Mutations in a nanobody designed against a Cystobacter protein

The target was a transcobalamin-like C-terminal domain-containing protein from Cystobacter, possibly a single domain of it: MTAWVATQAAARRTPAIAIKHSGSGAMVYVTGIDGVKNQGGGRDKRNWQLWVNGTYADAGVGAKVLQAGDKVLWKFAPPPPSGS

The starting binder was a nanobody (VHH): QVQLVESGGGLVRTGGSLRLSCAASGSVSSNDPFKWYRQAPGLQREWIATILVNGITIYASSVEGRFTGSRENEETVYLYLNNLEPEDTAVYYCEVDLVRTGESYWGQGTQVTVSS

Predicted structure:
């Protein structure tokens, strides 16, 4: 299952968590969670980030294939420090 | 048709750990997600974690790195609470969502109290 499928499963029950996105399939991009929207590009801008097993995912939510036992975290933060 | 029983709550000092359990009685499949919530006095119920098929778990940012969910089998899930702080004091609830029927079931909750 992809991280997108897992995220939708987490959001669809009571109380529902509103997930905003653009694109479809492998090109899905999360733009907002629970009314908090991505702020856009820039070093100081906070955006929703997918973290898997404590590591920032290097693929989009629709393309990230999860393995059994994976731990997923959504984080609203500036870009991770990586020499940008 | 599904009954959920949470257990494992209690009084613990700051920095302590607890393991909460949620056991289902009734027809639950491996595809039915379990969720953990908490509600502190005077606050809205807060989603903490969702436990999916194959042990895949998803967490709210508020509990980043401190709480871990796991699935023992189709009917039993755990929530490990580590490095507890007084603001984690709440009643912790388990919910299961039946994919086939759209129905949801909740337990009675288990109290977690973290003293300073």

The site comprised target Met1, a helix bearing Ala6, Ala9 and Ala10, the Arg12–Thr14 loop, and the Leu66–Asp70 loop leading into the Lys71–Lys75 strand. The nanobody's CDR2 lay against the helix and paired with the strand through backbone hydrogen bonds. Numbering is sequential along each chain, not by an antibody scheme, and all mutations were in the binder.

Nothing was made or assayed; all structures and binding effects are predictions. Each variant was compared with the parent sequence, the best design at that point.

Thr50→Asn changed a CDR2 residue that packed on target Ala10. The mutation was predicted to be deleterious. No reliable binding pose emerged, perhaps because a polar amide suits alanine's methyl group less well than threonine does.

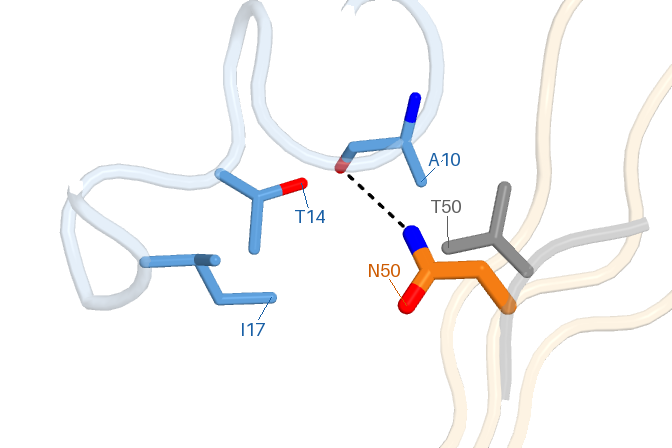
Thr50→Asn near target Ala10, Thr14 and Ile17, with the old side chain gray, the new one orange and target residues blue. Each close-up shows one of several predicted models, with close polar atoms joined by dashes; only those that persist from model to model count as bonds in the text.

Ile56→Leu rearranged a CDR2 side chain resting on target Leu66 and Gln67. Predicted affinity decreased, and the complex could not be modelled with confidence. These residues are hydrophobic isomers, so the position of the branch probably mattered.

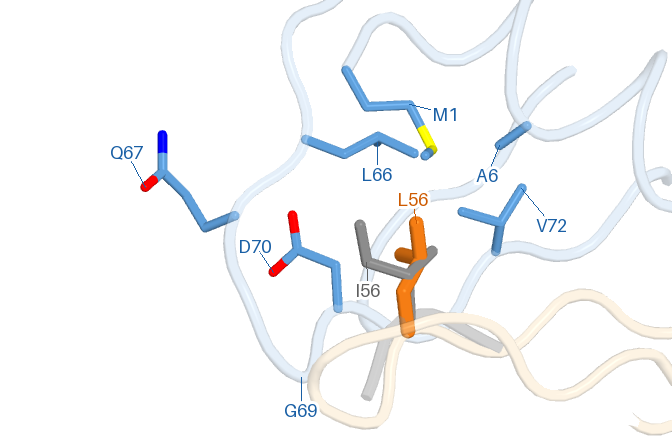
Ile56→Leu with target Leu66, Gln67 and Val72.

Tyr59→Lys replaced a CDR2 residue that packed on target Lys71 and shared backbone hydrogen bonding with Val72. The result was a predicted loss, with an uncertain pose. Lysine likely gave up the ring's packing surface while bringing a like charge near Lys71.

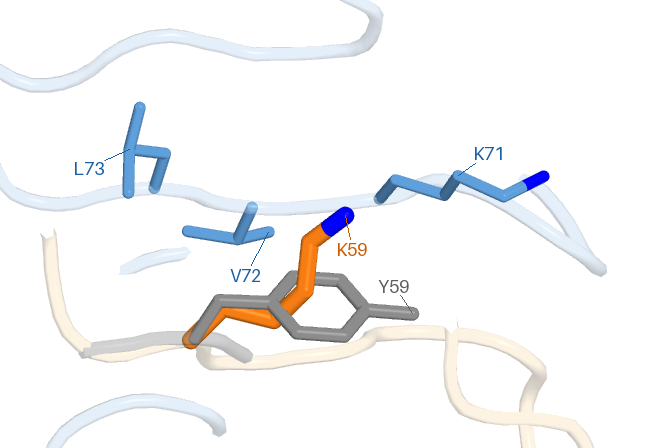
Tyr59→Lys overlaid on the parent's pose, with target Lys71, Val72 and Leu73.

Ile58→Val shortened the CDR2 side chain touching target Ala6, Ala10 and Val72. It was predicted to be beneficial and entered the parent sequence. Valine kept those partners, although binder Lys35 stopped packing on Ala10. A smaller hydrophobic group may have fitted more easily between helix and strand.

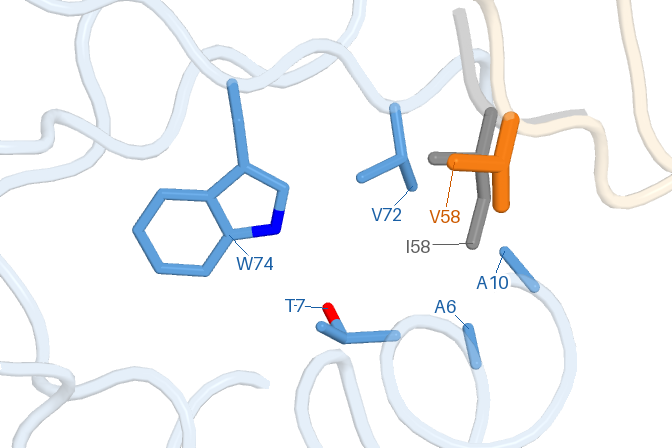
Ile58→Val among target Ala6, Thr7, Ala10, Val72 and Trp74.

Lys35→Asp reversed the charge of a CDR1 residue that now packed on target Arg13. Predicted affinity fell sharply, and no dependable pose remained. An acid might seem suited to arginine, but lysine's long reach and ability to donate hydrogen bonds to the target backbone were probably more useful.

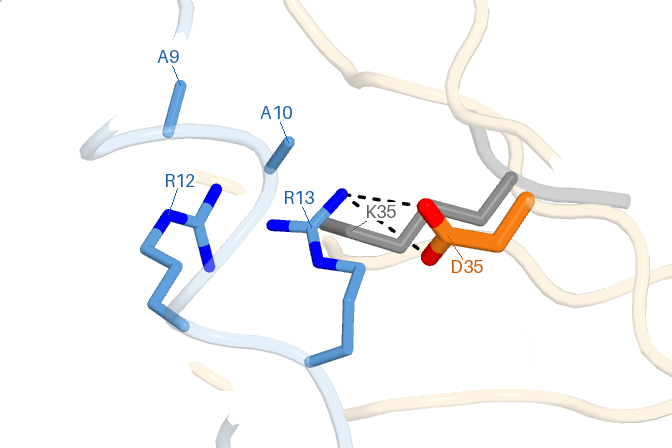
Lys35→Asp beside target Ala9, Ala10, Arg12 and Arg13.

Ile56→Asn put an amide where isoleucine touched target Leu66. A large predicted loss followed, and the binding arrangement was unresolved. Asparagine presumably offered neither the shape nor the nonpolar surface that this contact favored.

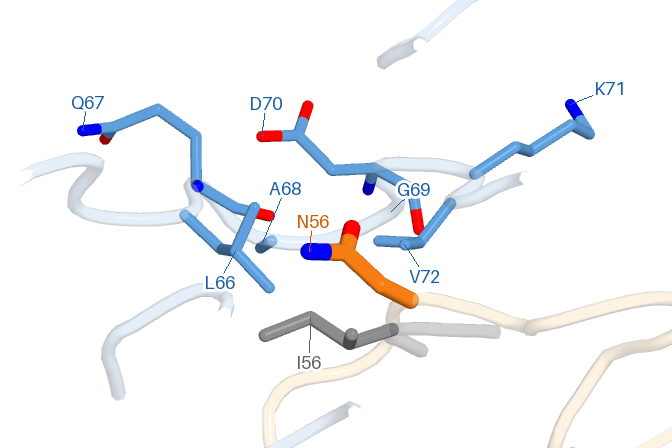
Ile56→Asn overlaid on the parent's pose, with target residues Leu66 through Val72.

Val53→Leu lengthened a CDR2 residue that only grazed target Met1. This was predicted to be deleterious. Leucine did pack on Met1, and binder Lys35 regained its contact with Ala10, so the contacts did not explain the loss.

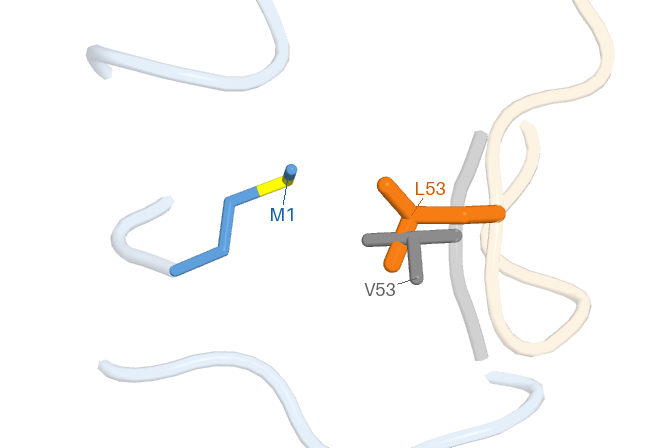
Val53→Leu next to target Met1.

Ile56→Leu was combined with Asp97→Trp in CDR3. The isoleucine packed on target Leu66, while the aspartate scarcely reached Arg12. Together they gave a large predicted loss and no trustworthy pose. Leu56 had already been unfavorable in the starting design, and the bulky tryptophan's share could not be separated.

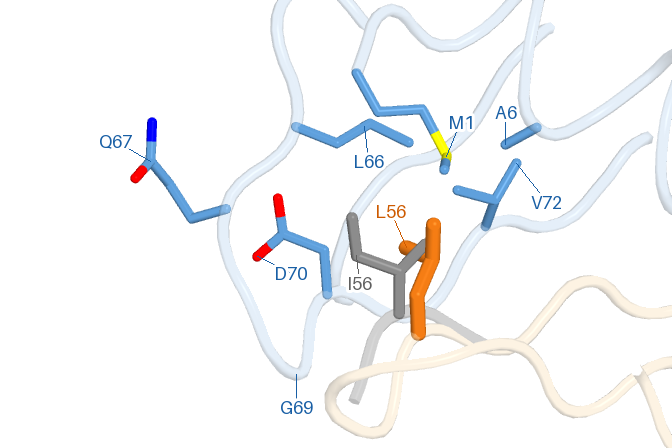
Ile56→Leu from the double variant, with target Met1, Leu66 and Gln67.

Gly55→Phe added a ring at a CDR2 position in slight contact with target Gly69 and Asp70. Predicted affinity decreased. Phenylalanine still only brushed those residues. Elsewhere, binder Lys35 gained a hydrogen bond to the Ala9 backbone, Trp47 packed on Ala10, and Ile56 reached Gln67. The ring may have cost the loop a conformation favored by glycine while adding little packing itself.

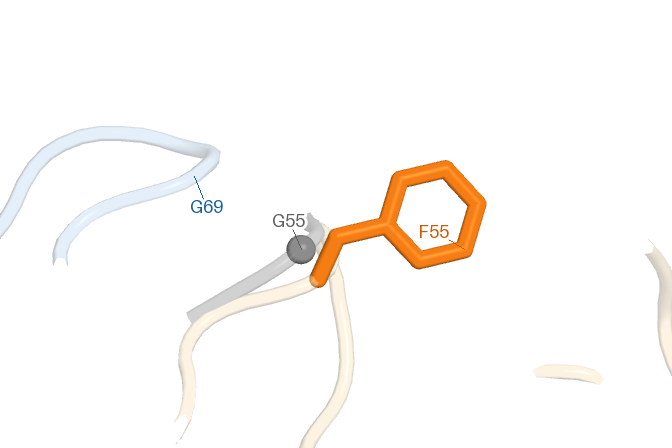
Gly55→Phe beside target Gly69.

Val58→Met and Asp97→Asn altered the residue packed on target Ala6, Ala10 and Val72 and the one marginally touching Arg12. The pair was predicted to be deleterious and left the pose in doubt. Methionine may have been too long for the space, but neither mutation was examined alone.

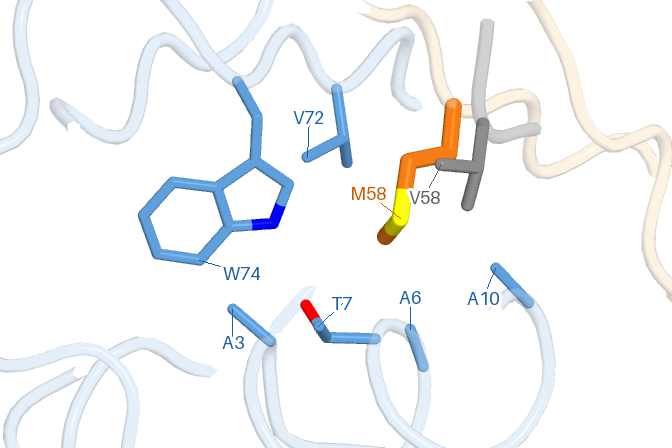
Val58→Met from the double variant, with target Ala6, Ala10, Val72 and Trp74.

Ile56→Leu was then made alone in the Val58 parent, where isoleucine contacted target Leu66. The predicted loss was large, with no convincing pose. Leucine thus sufficed for a large drop without Trp97, supporting the idea that this position favored isoleucine's branching close to the backbone.

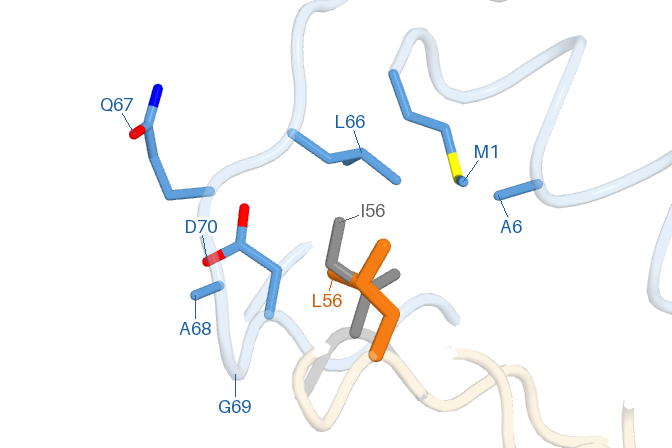
Ile56→Leu with target Met1, Ala6, Leu66 and Gln67.

Tyr59→Lys was also revisited in this parent, where tyrosine still lay on target Lys71 and paired with the Val72 backbone. It was predicted to be strongly deleterious. The pose was again unreliable, consistent with a preference for an uncharged ring beside the target's lysine.

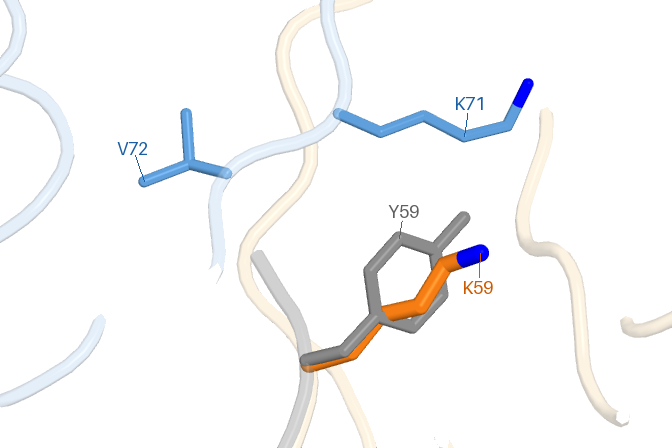
Tyr59→Lys overlaid on the parent's pose, with target Lys71 and Val72.

Leu52→Thr and Val58→Ile changed two CDR2 residues facing the helix. Leu52 packed on target Ala6 and Ala9, and Val58 on Ala6, Ala10 and Val72. Predicted affinity decreased greatly, and the nanobody could not be placed reliably. Val58→Ile alone would simply have restored the starting design, which had a defined pose, so the shorter, more polar Thr52 probably added to the loss.

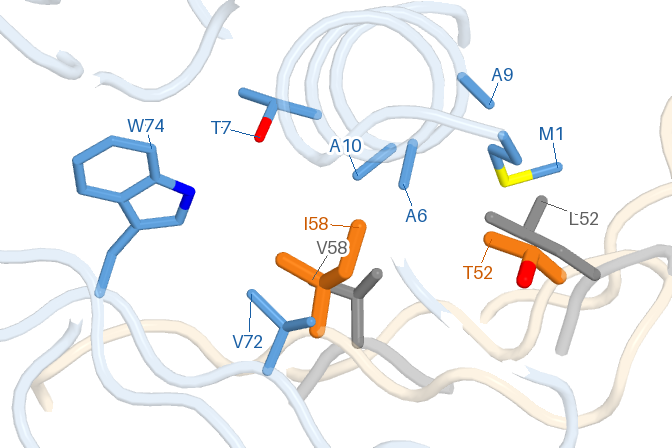
Leu52→Thr and Val58→Ile with target Ala6, Ala9, Ala10 and Val72.

Leu52→Arg placed a long, charged side chain where leucine covered target Ala6 and Ala9. The outcome was a large predicted loss without a settled pose. Alanine methyl groups offer no partner for a charge, which likely made arginine a poor match.

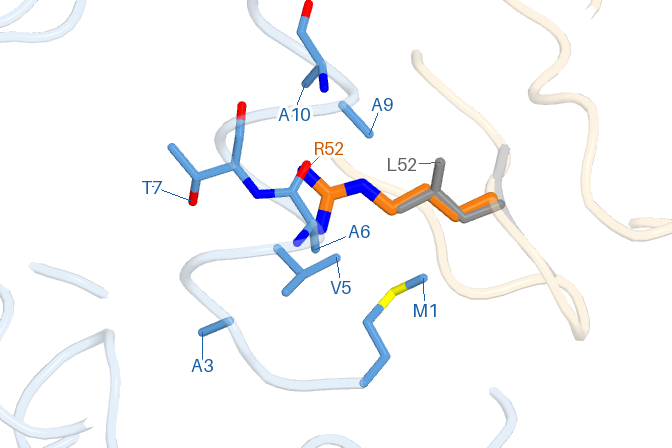
Leu52→Arg overlaid on the parent's pose, with target Met1, Ala6, Ala9 and Ala10.

Tyr59→Trp enlarged the ring lying on target Lys71, at the position paired with the Val72 backbone. Predicted affinity increased, and Trp59 joined Val58 in the parent sequence. Both interactions persisted. The broader indole may have covered lysine's hydrocarbon chain better or interacted more favorably with its positive charge.

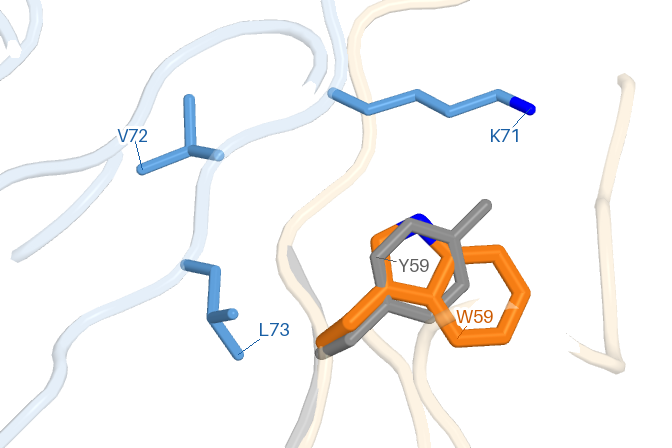
Tyr59→Trp beside target Lys71, Val72 and Leu73.

Leu52→Gly removed a side chain that in this parent touched target Met1, Ala6 and Ala9. The mutation was predicted to be highly deleterious and yielded no credible pose. Taken with threonine and arginine, this suggested that the helix face needed a sizeable nonpolar cover.

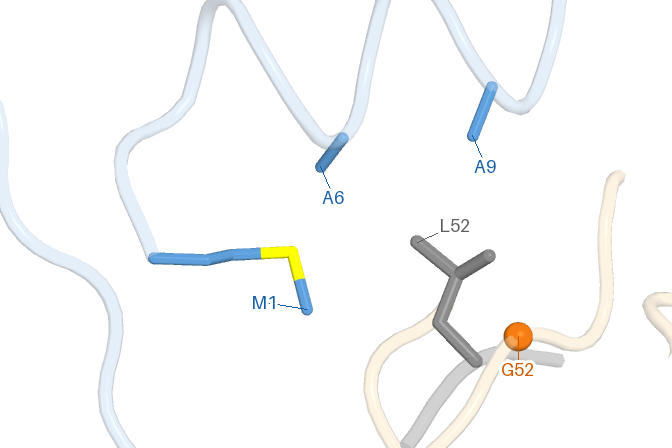
Leu52→Gly with target Met1, Ala6 and Ala9.

Asn54→Gly in CDR2 was paired with Asp97→Ser. Asn54 packed on target Ala68 and made backbone hydrogen bonding with Gly69, while Asp97 lightly touched Arg12. The combination produced a predicted gain and became the parent sequence. Gly54 kept the backbone bond but lost the Ala68 packing, and Ser97 had no consistent target contact. Binder Ile56 additionally packed on Gln67, and Glu64 on Lys75. Glycine may have eased the CDR2 turn, but the gain could not be assigned to either mutation.

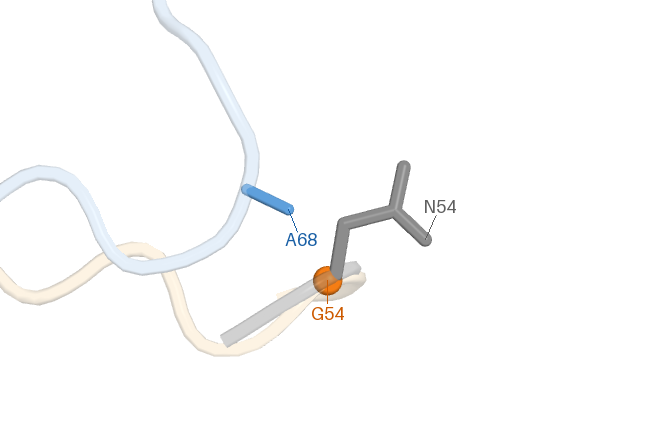
Asn54→Gly from the double variant, beside target Ala68.

The best design carried Asn54→Gly, Ile58→Val, Tyr59→Trp and Asp97→Ser. It had a confidently modelled interface and a large predicted gain over the starting nanobody.

Final sequence: QVQLVESGGGLVRTGGSLRLSCAASGSVSSNDPFKWYRQAPGLQREWIATILVGGITVWASSVEGRFTGSRENEETVYLYLNNLEPEDTAVYYCEVSLVRTGESYWGQGTQVTVSS

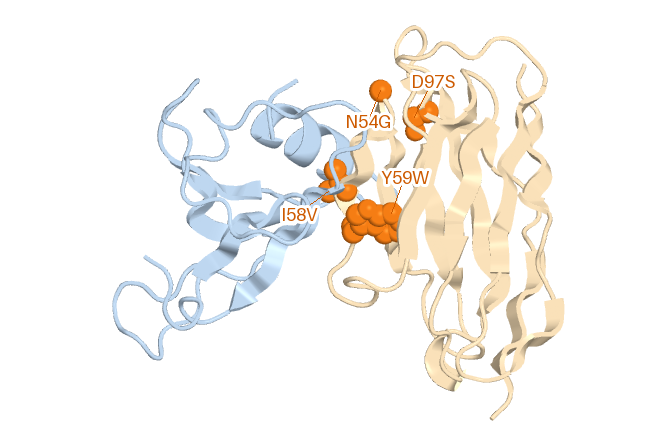
The whole final complex, with the target pale blue, the binder pale orange and side chains differing from the start as orange spheres.

Against this target, the predictions favored a CDR2 that paired its backbone with the target's: binder Gly54 with Gly69, Thr57 with Asp70 and Val72, and Trp59 with Val72. Around that pairing, side chains needed closely matched shapes. The preferred binder residues were leucine at 52 over target Met1, Ala6 and Ala9, threonine at 50 on Ala10, isoleucine at 56 against Leu66 and Gln67, a compact valine at 58 between helix and strand, and a large aromatic at 59 on Lys71. Gly54 and Ser97 were favored as a pair.

Outside CDR2, binder Lys35 packed on target Arg13 and bonded to the Arg12 backbone. Binder Trp47 also met Arg13, while Tyr37, Glu95 and Trp106 engaged Thr14, the Phe67 backbone bonded to Lys71, and Glu64 formed a salt bridge with Lys75. Of these, only position 35 was varied.

The predictions argued against aspartate at binder position 35, asparagine at 50, small or charged residues at 52, leucine or asparagine at 56, and lysine at 59. Added bulk at 53 or 55 was also disfavored, even though it brought new contacts.